The target was a LysM domain-containing protein.

Target sequence: MGNYIVADGDNLWSISGQGSVYGNPYQWPLIFKNNSSKIKDADLIYPGQTFDIPKASDAEIAAAVEHAKTRGAWVIGEVEASDLNYLAQ

Starting minibinder sequence: SPVEIVQKVFRLEFSPPERDYARIKLLLRMSAEEIREVERAAYEKTYERQGDEKIKKALEEFEKKSDEEVKRIIEKAVKSYKGYGFDEVDKELQ

Co-folded model of the target and the binder:
């Protein structure tokens, strides 16, 4: 997979939903997990960041989609606990 | 305050994607300065926790954006949810 350069107004949902990426916004945790050294908070990315867009097995896709659907509440400025758990898998 | 308004989204019985959408829709109703206040709080909390200077630089770049650029960023984010069945959330936010 190629690299993606974050543009103004991008979020992981919108990036994942692009046809050139995954065509499915629910797969955003794949990007989050593969770029966890650069993404400290799944809800805070900024223009100019470069993400590697991973290819993933069916099992990895299923786990990502499940995480996206069951992710815990977001509190401003705090790392979401279910994100930390997902990253540890 | 704008920060408190956004925080209330997590007390509604929404699924996580609906919560993300609801937050963005609330920001869409706000002035550019109110949006800056919400985003500043998020950047500052993240900086306090992580200490990464890139976060501080990203906030500085966000603070430089015109009112129109700020509003366009929120509008673009709203569009990314179009077609995924979030109309029900709009009713709950009224």
């Amino acid at each position: 997979m190629g690299n993606y350069i974050v543009a103004d107004g991008d979020n992981l949902w919108s990036i994942s939903g692009q046809g050139s990426v995954y065509g499915n916004p629910y797969q955003w945790p794949l990007i989050f997990k593969n770029n966890s050294s650069k993404i400290k908070d799944a809800d805070l990315i900024y223009p100019g960041q470069t993400f590697d867009i991973p290819k993933a097995s069916d099992a990895e896709i299923a786990a990502a989609v499940e995480h996206a659907k069951t992710r815990g509440a977001w509190v401003i400025g705090e790392v979401e606990a279910s994100d930390l758990n997902y990253l540890a898998q | 305050s704008p920060v408190e308004i956004v925080q209330k989204v997590f007390r509604l019985e929404f699924s996580p994607p609906e919560r993300d959408y609801a937050r963005i829709k609330l920001l869409l109703r706000m002035s550019a300065e109110e949006i800056r206040e919400v985003e500043r709080a998020a950047y500052e909390k993240t900086y306090e926790r992580q200490g990464d200077e890139k976060i501080k630089k990203a906030l500085e770049e966000f603070e430089k954006k015109s009112d129109e650029e700020v509003k366009r960023i929120i509008e673009k984010a709203v569009k990314s949810y179009k077609g995924y069945g979030f109309d029900e959330v709009d009713k709950e936010l009224q």

All structures and mutational effects described here were computed, and none was measured by experiment.

## Trial 1: A77Q

Our calculations indicated that A77Q strongly favored complex formation. Ala77, in the binder's fifth helix, had only grazed target Gly9 and Asn11. The longer glutamine lay against Gly9 and formed a hydrogen bond to its backbone. Glycine leaves its main chain accessible, which probably suited an amide long enough to reach it. This variant became the current lead.

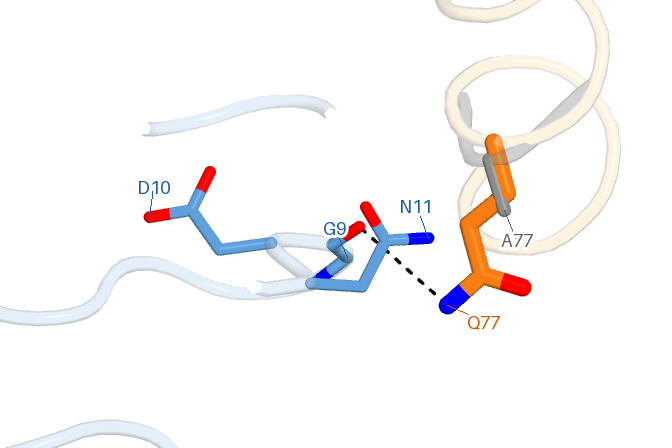
A77Q beside target Gly9, Asp10 and Asn11, with the old side chain in gray, the new one in orange and target residues in blue. Here and below, any dashes link polar atoms that lie close in one sampled model; a bond that most other predictions lack is treated as absent in the text.

## Trial 2: Y43R

Y43R was modeled next, and it appeared to impair binding. In the binder's third helix, Tyr43 had rested on target Leu44, whereas arginine only brushed Ile45 and Tyr46. A flexible, charged side chain was presumably a poor substitute for a ring against leucine. Although binder Ala42 gained contact with target Ile76, the mutation was not kept.

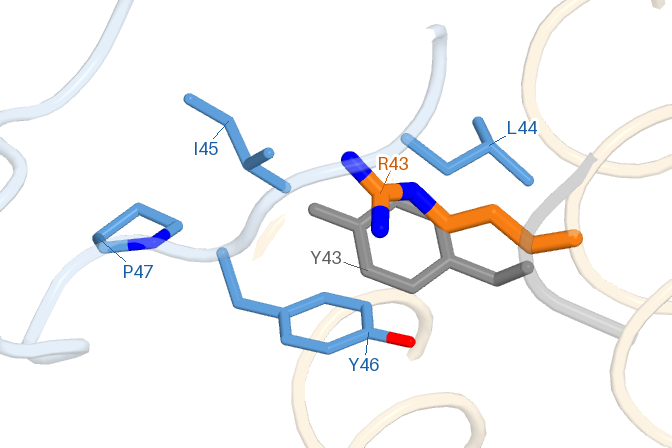
Y43R beside target Leu44, Ile45, Tyr46 and Pro47.

## Trial 3: Y81I

The predicted effect of Y81I on binding was severely detrimental. Tyr81, in the binder's fifth helix, had leaned against target Trp13. The variant could not be placed reliably on the target, so its contacts were unknown, but a short, branched isoleucine may have been unable to reproduce tyrosine's fit against the indole. Tyr81 was retained.

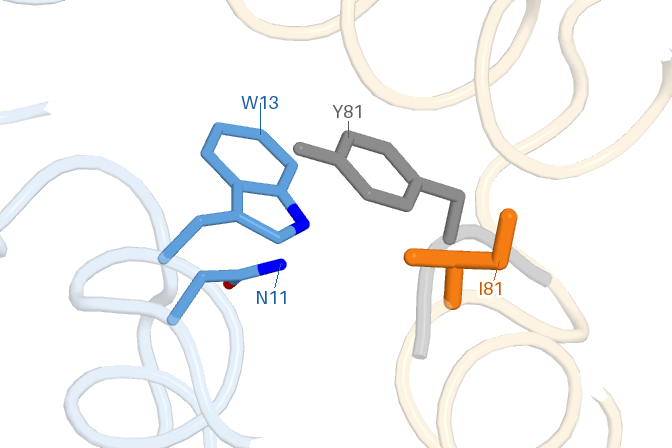
Y81I near target Asn11 and Trp13.

## Trial 4: F10S

With F10S in the binder, the computed verdict was improved binding. Phe10, in the first helix, had covered target Ala73, Trp74 and Val75, while serine kept only light contact with the first two. Nearby, binder Gln7 gained a hydrogen bond to the backbone of target Ile76. A small, neutral residue may have let the helix settle better against this loop. F10S joined A77Q in the current lead.

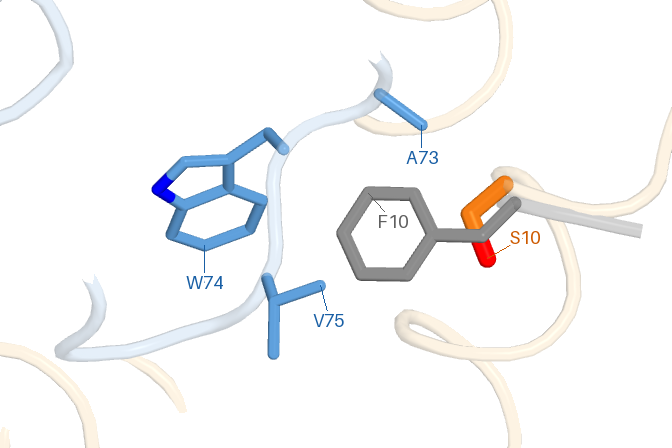
F10S alongside target Ala73, Trp74 and Val75.

## Trial 5: K54M

The calculations indicated that K54M was essentially neutral toward complex formation. Both side chains, projecting from the binder's fourth helix, lay against target Tyr46. The contact probably relied on lysine's hydrocarbon stem, which methionine can mimic, more than on its charge. The current lead kept Lys54.

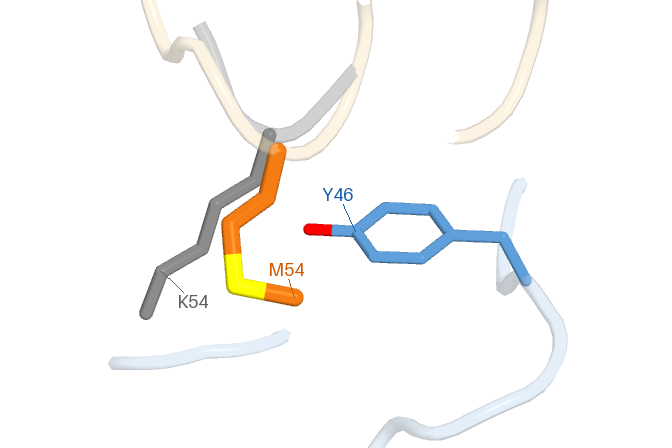
K54M next to target Tyr46.

## Trial 6: P16F/Y81W

When modeled, P16F/Y81W appeared to impair binding greatly. Pro16, in the binder's second helix, had nestled against target Lys69, Thr70 and Arg71, and binder Tyr81 against target Trp13. No dependable arrangement of the complex emerged for the variant. Either larger side chain could have crowded its site, but their effects could not be separated, and neither was kept.

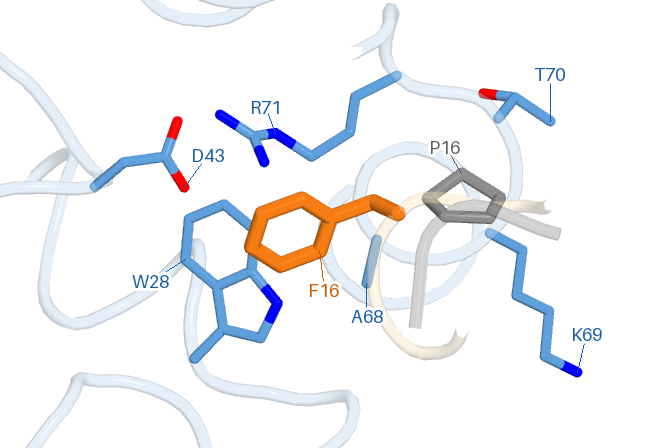
P16F, with the variant laid onto the earlier design's pose, among target Trp28, Asp43 and Ala68 through Arg71.

## Trial 7: S80Y

The calculated effect of S80Y on binding was favorable. Ser80, in the binder's fifth helix, had contacted target Ser14 and made a backbone hydrogen bond to Trp13. Tyrosine preserved both interactions and also reached target Gly9, hydrogen bonding to its backbone. Binder Tyr81 gained a hydrogen bond to target Asn11.

These polar additions may have outweighed the packing lost between binder Ile73 and target Asp8 and Gly9, and between binder Lys76 and that same glycine. S80Y entered the current lead.

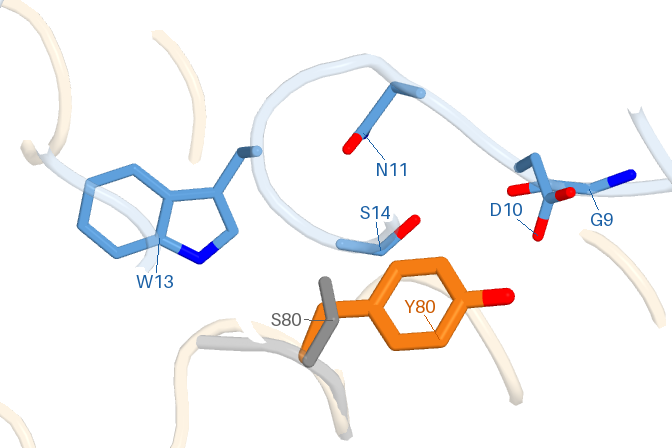
S80Y beside target Gly9, Asp10, Asn11, Trp13 and Ser14.

## Trial 8: P17D/Y43F

For P17D/Y43F, the predicted verdict was much weaker binding. Pro17, in the binder's second helix, had touched target Trp13 and Tyr26, but aspartate kept only Trp13. Binder Tyr43 had engaged target Leu44 and Tyr46 in the current lead, whereas phenylalanine merely skimmed Tyr46.

The binder shifted, and despite some new contacts, its Pro16 left target Lys69 and Thr70. A charge beside aromatic rings, the missing hydroxyl, or both could have been responsible. The pair was dropped.

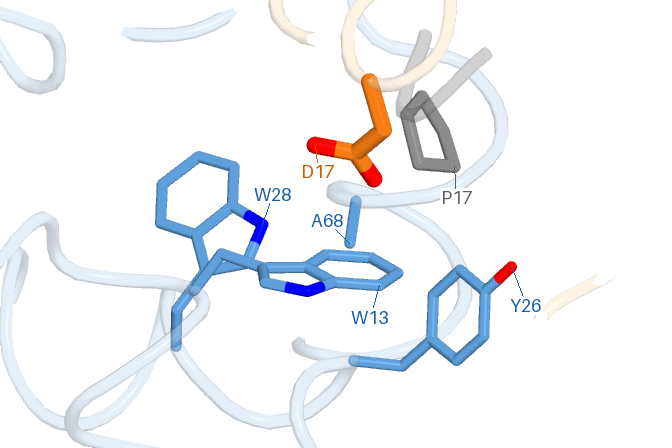
P17D among target Trp13, Tyr26, Trp28 and Ala68.

## Trial 9: I24F/Y80A

Our calculations indicated that I24F/Y80A greatly favored complex formation. Ile24, in the binder's second helix, had made no consistent target contact, and phenylalanine only just reached target Asn11. Binder Ala80 retained the interactions with target Trp13 and Ser14 but gave up those with Gly9. Hydrogen bonds from binder Gln77 to target Gly9 and from binder Tyr81 to target Asn11 also disappeared.

Elsewhere, binder Val3 and Ala42 closed onto target Ile76, and binder Val6 onto target Trp74. The gain may have come from this nonpolar packing, though neither mutation could be credited alone. Both passed into the current lead.

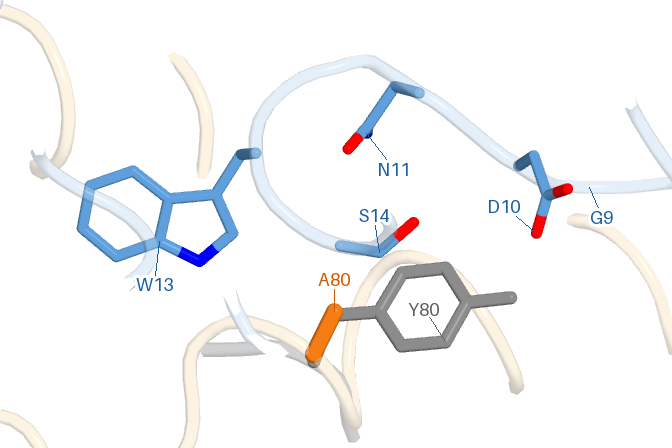
Y80A beside target Gly9, Asp10, Asn11, Trp13 and Ser14.

## Trial 10: Q7L/D52F

In the model, Q7L/D52F appeared to impair binding. Gln7, in the binder's first helix, had hydrogen bonded to the backbone of target Trp74 and Ile76. Leucine touched both residues but could not supply those bonds, and binder Val3 lost target Ile76. In a binder loop, D52F exchanged a faint contact with target Tyr46 for packing against Lys40. Loss of the amide was a plausible cause, although it was not isolated. Neither mutation was kept.

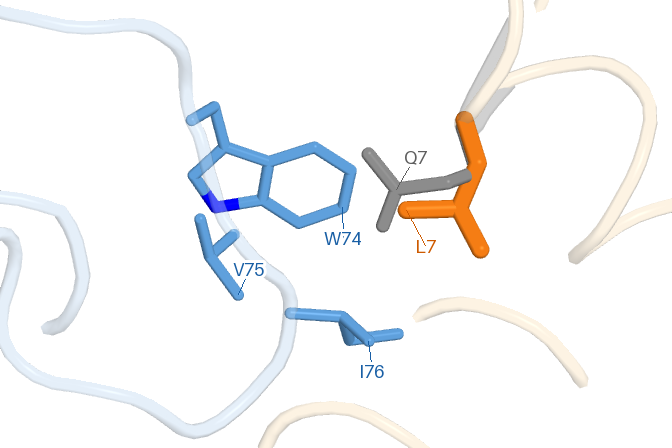
Q7L alongside target Trp74, Val75 and Ile76.

## Trial 11: D20Q/T46I

The computed effect of D20Q/T46I on binding was strongly detrimental. Asp20, in the binder's second helix, had sat near the like charge of target Asp43. Glutamine removed that pairing but scarcely met Asp43 or Trp74. In the third helix, isoleucine kept Thr46's contact with target Leu44 and added Asp41.

Meanwhile, binder Val3, Val6 and Gln7 lost interactions with target Trp74 and Ile76. Any electrostatic relief was perhaps outweighed by those losses or by placing hydrocarbon against target Asp41. The current lead stood.

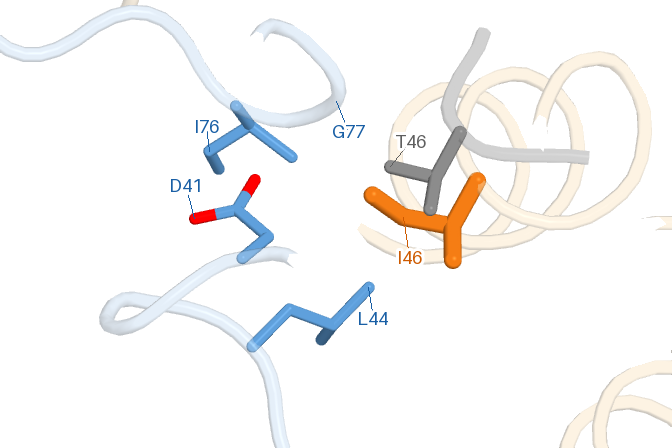
T46I among target Asp41, Leu44, Ile76 and Gly77.

## Trial 12: F86Q

With F86Q, the modeled verdict was weaker binding. Phe86, in a binder loop, had lain against target Trp13, whereas glutamine found no lasting partner. Binder Tyr84 gained contact with target Tyr26, but this apparently did not replace the nonpolar cover over the tryptophan. The binder kept Phe86.

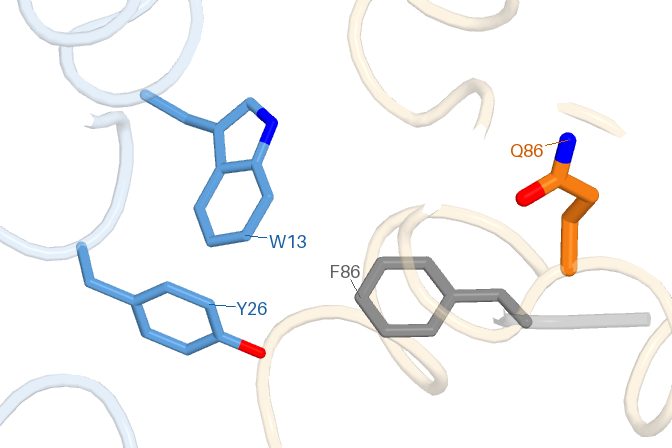
F86Q near target Trp13 and Tyr26.

## Trial 13: F24N

The calculations indicated that F24N strongly disfavored complex formation. Losing the glancing contact between binder Phe24 and target Asn11 hardly explained so large an effect. However, binder Val3 also lost its packing against target Ile76, as did binder Val6 and Gln7 against target Trp74. The ring may therefore have acted indirectly, supporting the position of the first helix. Phe24 stayed in the current lead.

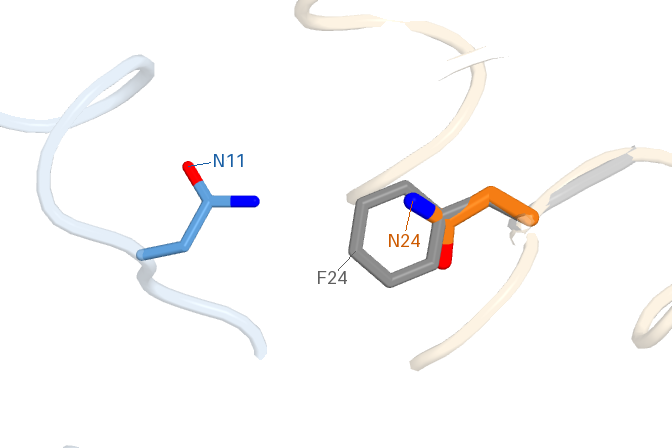
F24N near target Asn11.

## Trial 14: S10D

As modeled, S10D appeared to impair binding. Binder Ser10 had lightly touched target Ala73 and Trp74, and aspartate sat more firmly on Ala73. Binder Gln7 gained packing against target Ile76 but lost its hydrogen bond to Trp74 and its contact with Val75. Like phenylalanine before it, a residue larger than serine may have unsettled this neighboring glutamine. The mutation was not kept.

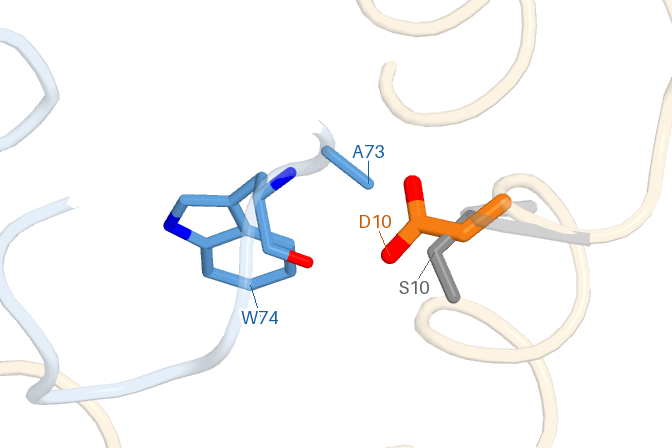
S10D beside target Ala73 and Trp74.

## Trial 15: R23F

The predicted effect of R23F on binding was detrimental. From the binder's second helix, both arginine and phenylalanine contacted target Trp74. With the ring present, however, binder Val6 and Gln7 no longer packed against that tryptophan, and binder Val3 left target Ile76. Flexible arginine perhaps shared the site more easily. Despite a new salt bridge between binder Arg49 and target Asp41, the current lead was unchanged.

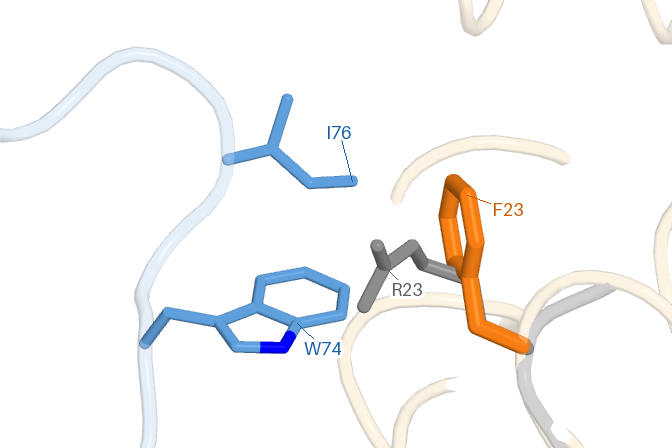
R23F near target Trp74 and Ile76.

## Trial 16: T46F/K54I

For T46F/K54I, the calculated verdict was far weaker binding. Binder Phe46 kept threonine's contact with target Leu44 and extended to Asp41, while binder Ile54, like lysine, rested on target Tyr46. No lost contact explained the decline. As with T46I, a larger nonpolar group may have screened the target's Asp41 from water, but neither change at position 46 was tested alone. Both mutations were set aside.

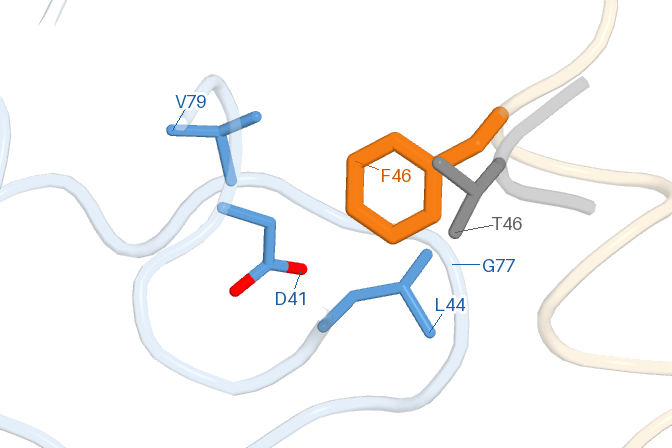
T46F among target Asp41, Leu44, Gly77 and Val79.

## Trial 17: Q77A/Y84F

Our calculations indicated that Q77A/Y84F disfavored complex formation. Binder Gln77 had lain against target Gly9, and alanine again made only marginal contact with Gly9 and Asn11. In a binder loop, Phe84 preserved tyrosine's contacts with target Trp13 and Pro25. The first trial made the shortened residue 77 the likelier cause, although the missing hydroxyl could also have mattered. The pair was not carried forward.

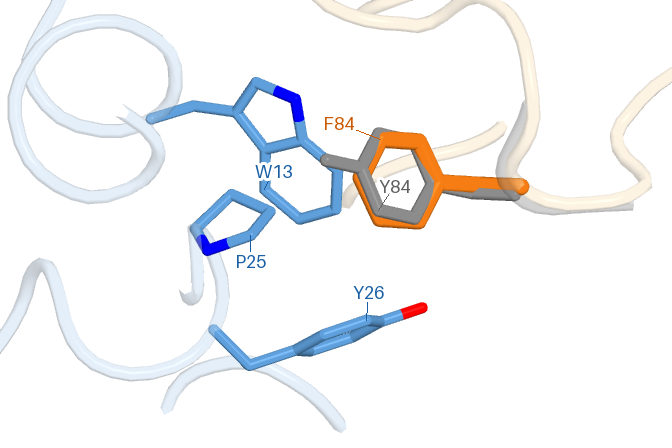
Y84F beside target Trp13, Pro25 and Tyr26.

## Trial 18: D20Y/R23N

Modeled together, D20Y/R23N appeared to impair binding severely. Binder Tyr20 replaced the like-charge pairing with hydrogen bonds to target Asp43 and Arg71, and pressed against Asp43 and Trp74. Binder Asn23, like arginine, contacted target Trp74. Yet binder Gln7 lost both its hydrogen bond and its packing with that tryptophan, and binder Val3 lost target Ile76. The local gains seemed to come at the first helix's expense, and neither mutation was kept.

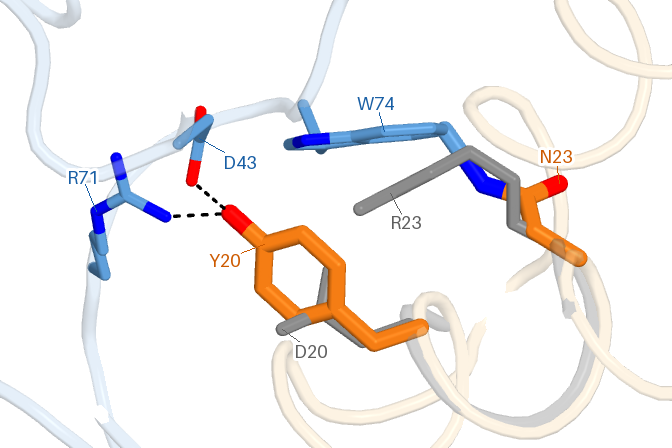
D20Y/R23N among target Asp43, Arg71 and Trp74.

## The resulting design and the target's preferences

The best design in the series came from trial 9 and differed from the start by F10S/I24F/A77Q/S80A. It was predicted to bind far better than the starting design, and its interface was modeled with confidence.

Final sequence: SPVEIVQKVSRLEFSPPERDYARFKLLLRMSAEEIREVERAAYEKTYERQGDEKIKKALEEFEKKSDEEVKRIIEKQVKAYKGYGFDEVDKELQ

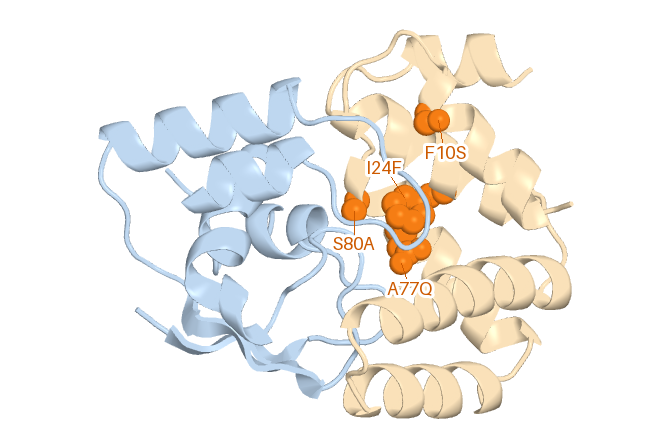
The whole final complex, with the target in pale blue, the binder in pale orange and side chains that differ from the start as orange spheres.

The predictions favored a binder whose first helix lay closely along the target loop from Trp74 to Ile76. On the binder, this meant nonpolar Val3 and Val6, an amide at position 7 to bond with the target backbone, and a small, neutral residue at position 10. Arginine was preferred to phenylalanine at 23, while phenylalanine at 24 seemed to help indirectly.

Around target Trp13, the models favored retaining the rings of binder Pro17, Tyr81, Tyr84 and Phe86, with single mutations supporting Tyr81 and Phe86 most directly. Target Gly9 was better served by glutamine than by alanine at binder position 77, and alanine sufficed at 80 when accompanied by Phe24. Target Leu44 was best matched by binder Tyr43 and Thr46, whereas binder position 54 accepted lysine or methionine.

The predictions argued against removing aromatic cover from target Trp13, against arginine at binder position 43 or aspartate at 10, and, more tentatively, against larger nonpolar residues at 46. Both variants that removed the like charge of binder Asp20 ranked far lower, though each carried a second mutation. New local contacts were repeatedly unrewarded when the binder's first helix lost part of its hold on target Trp74 and Ile76.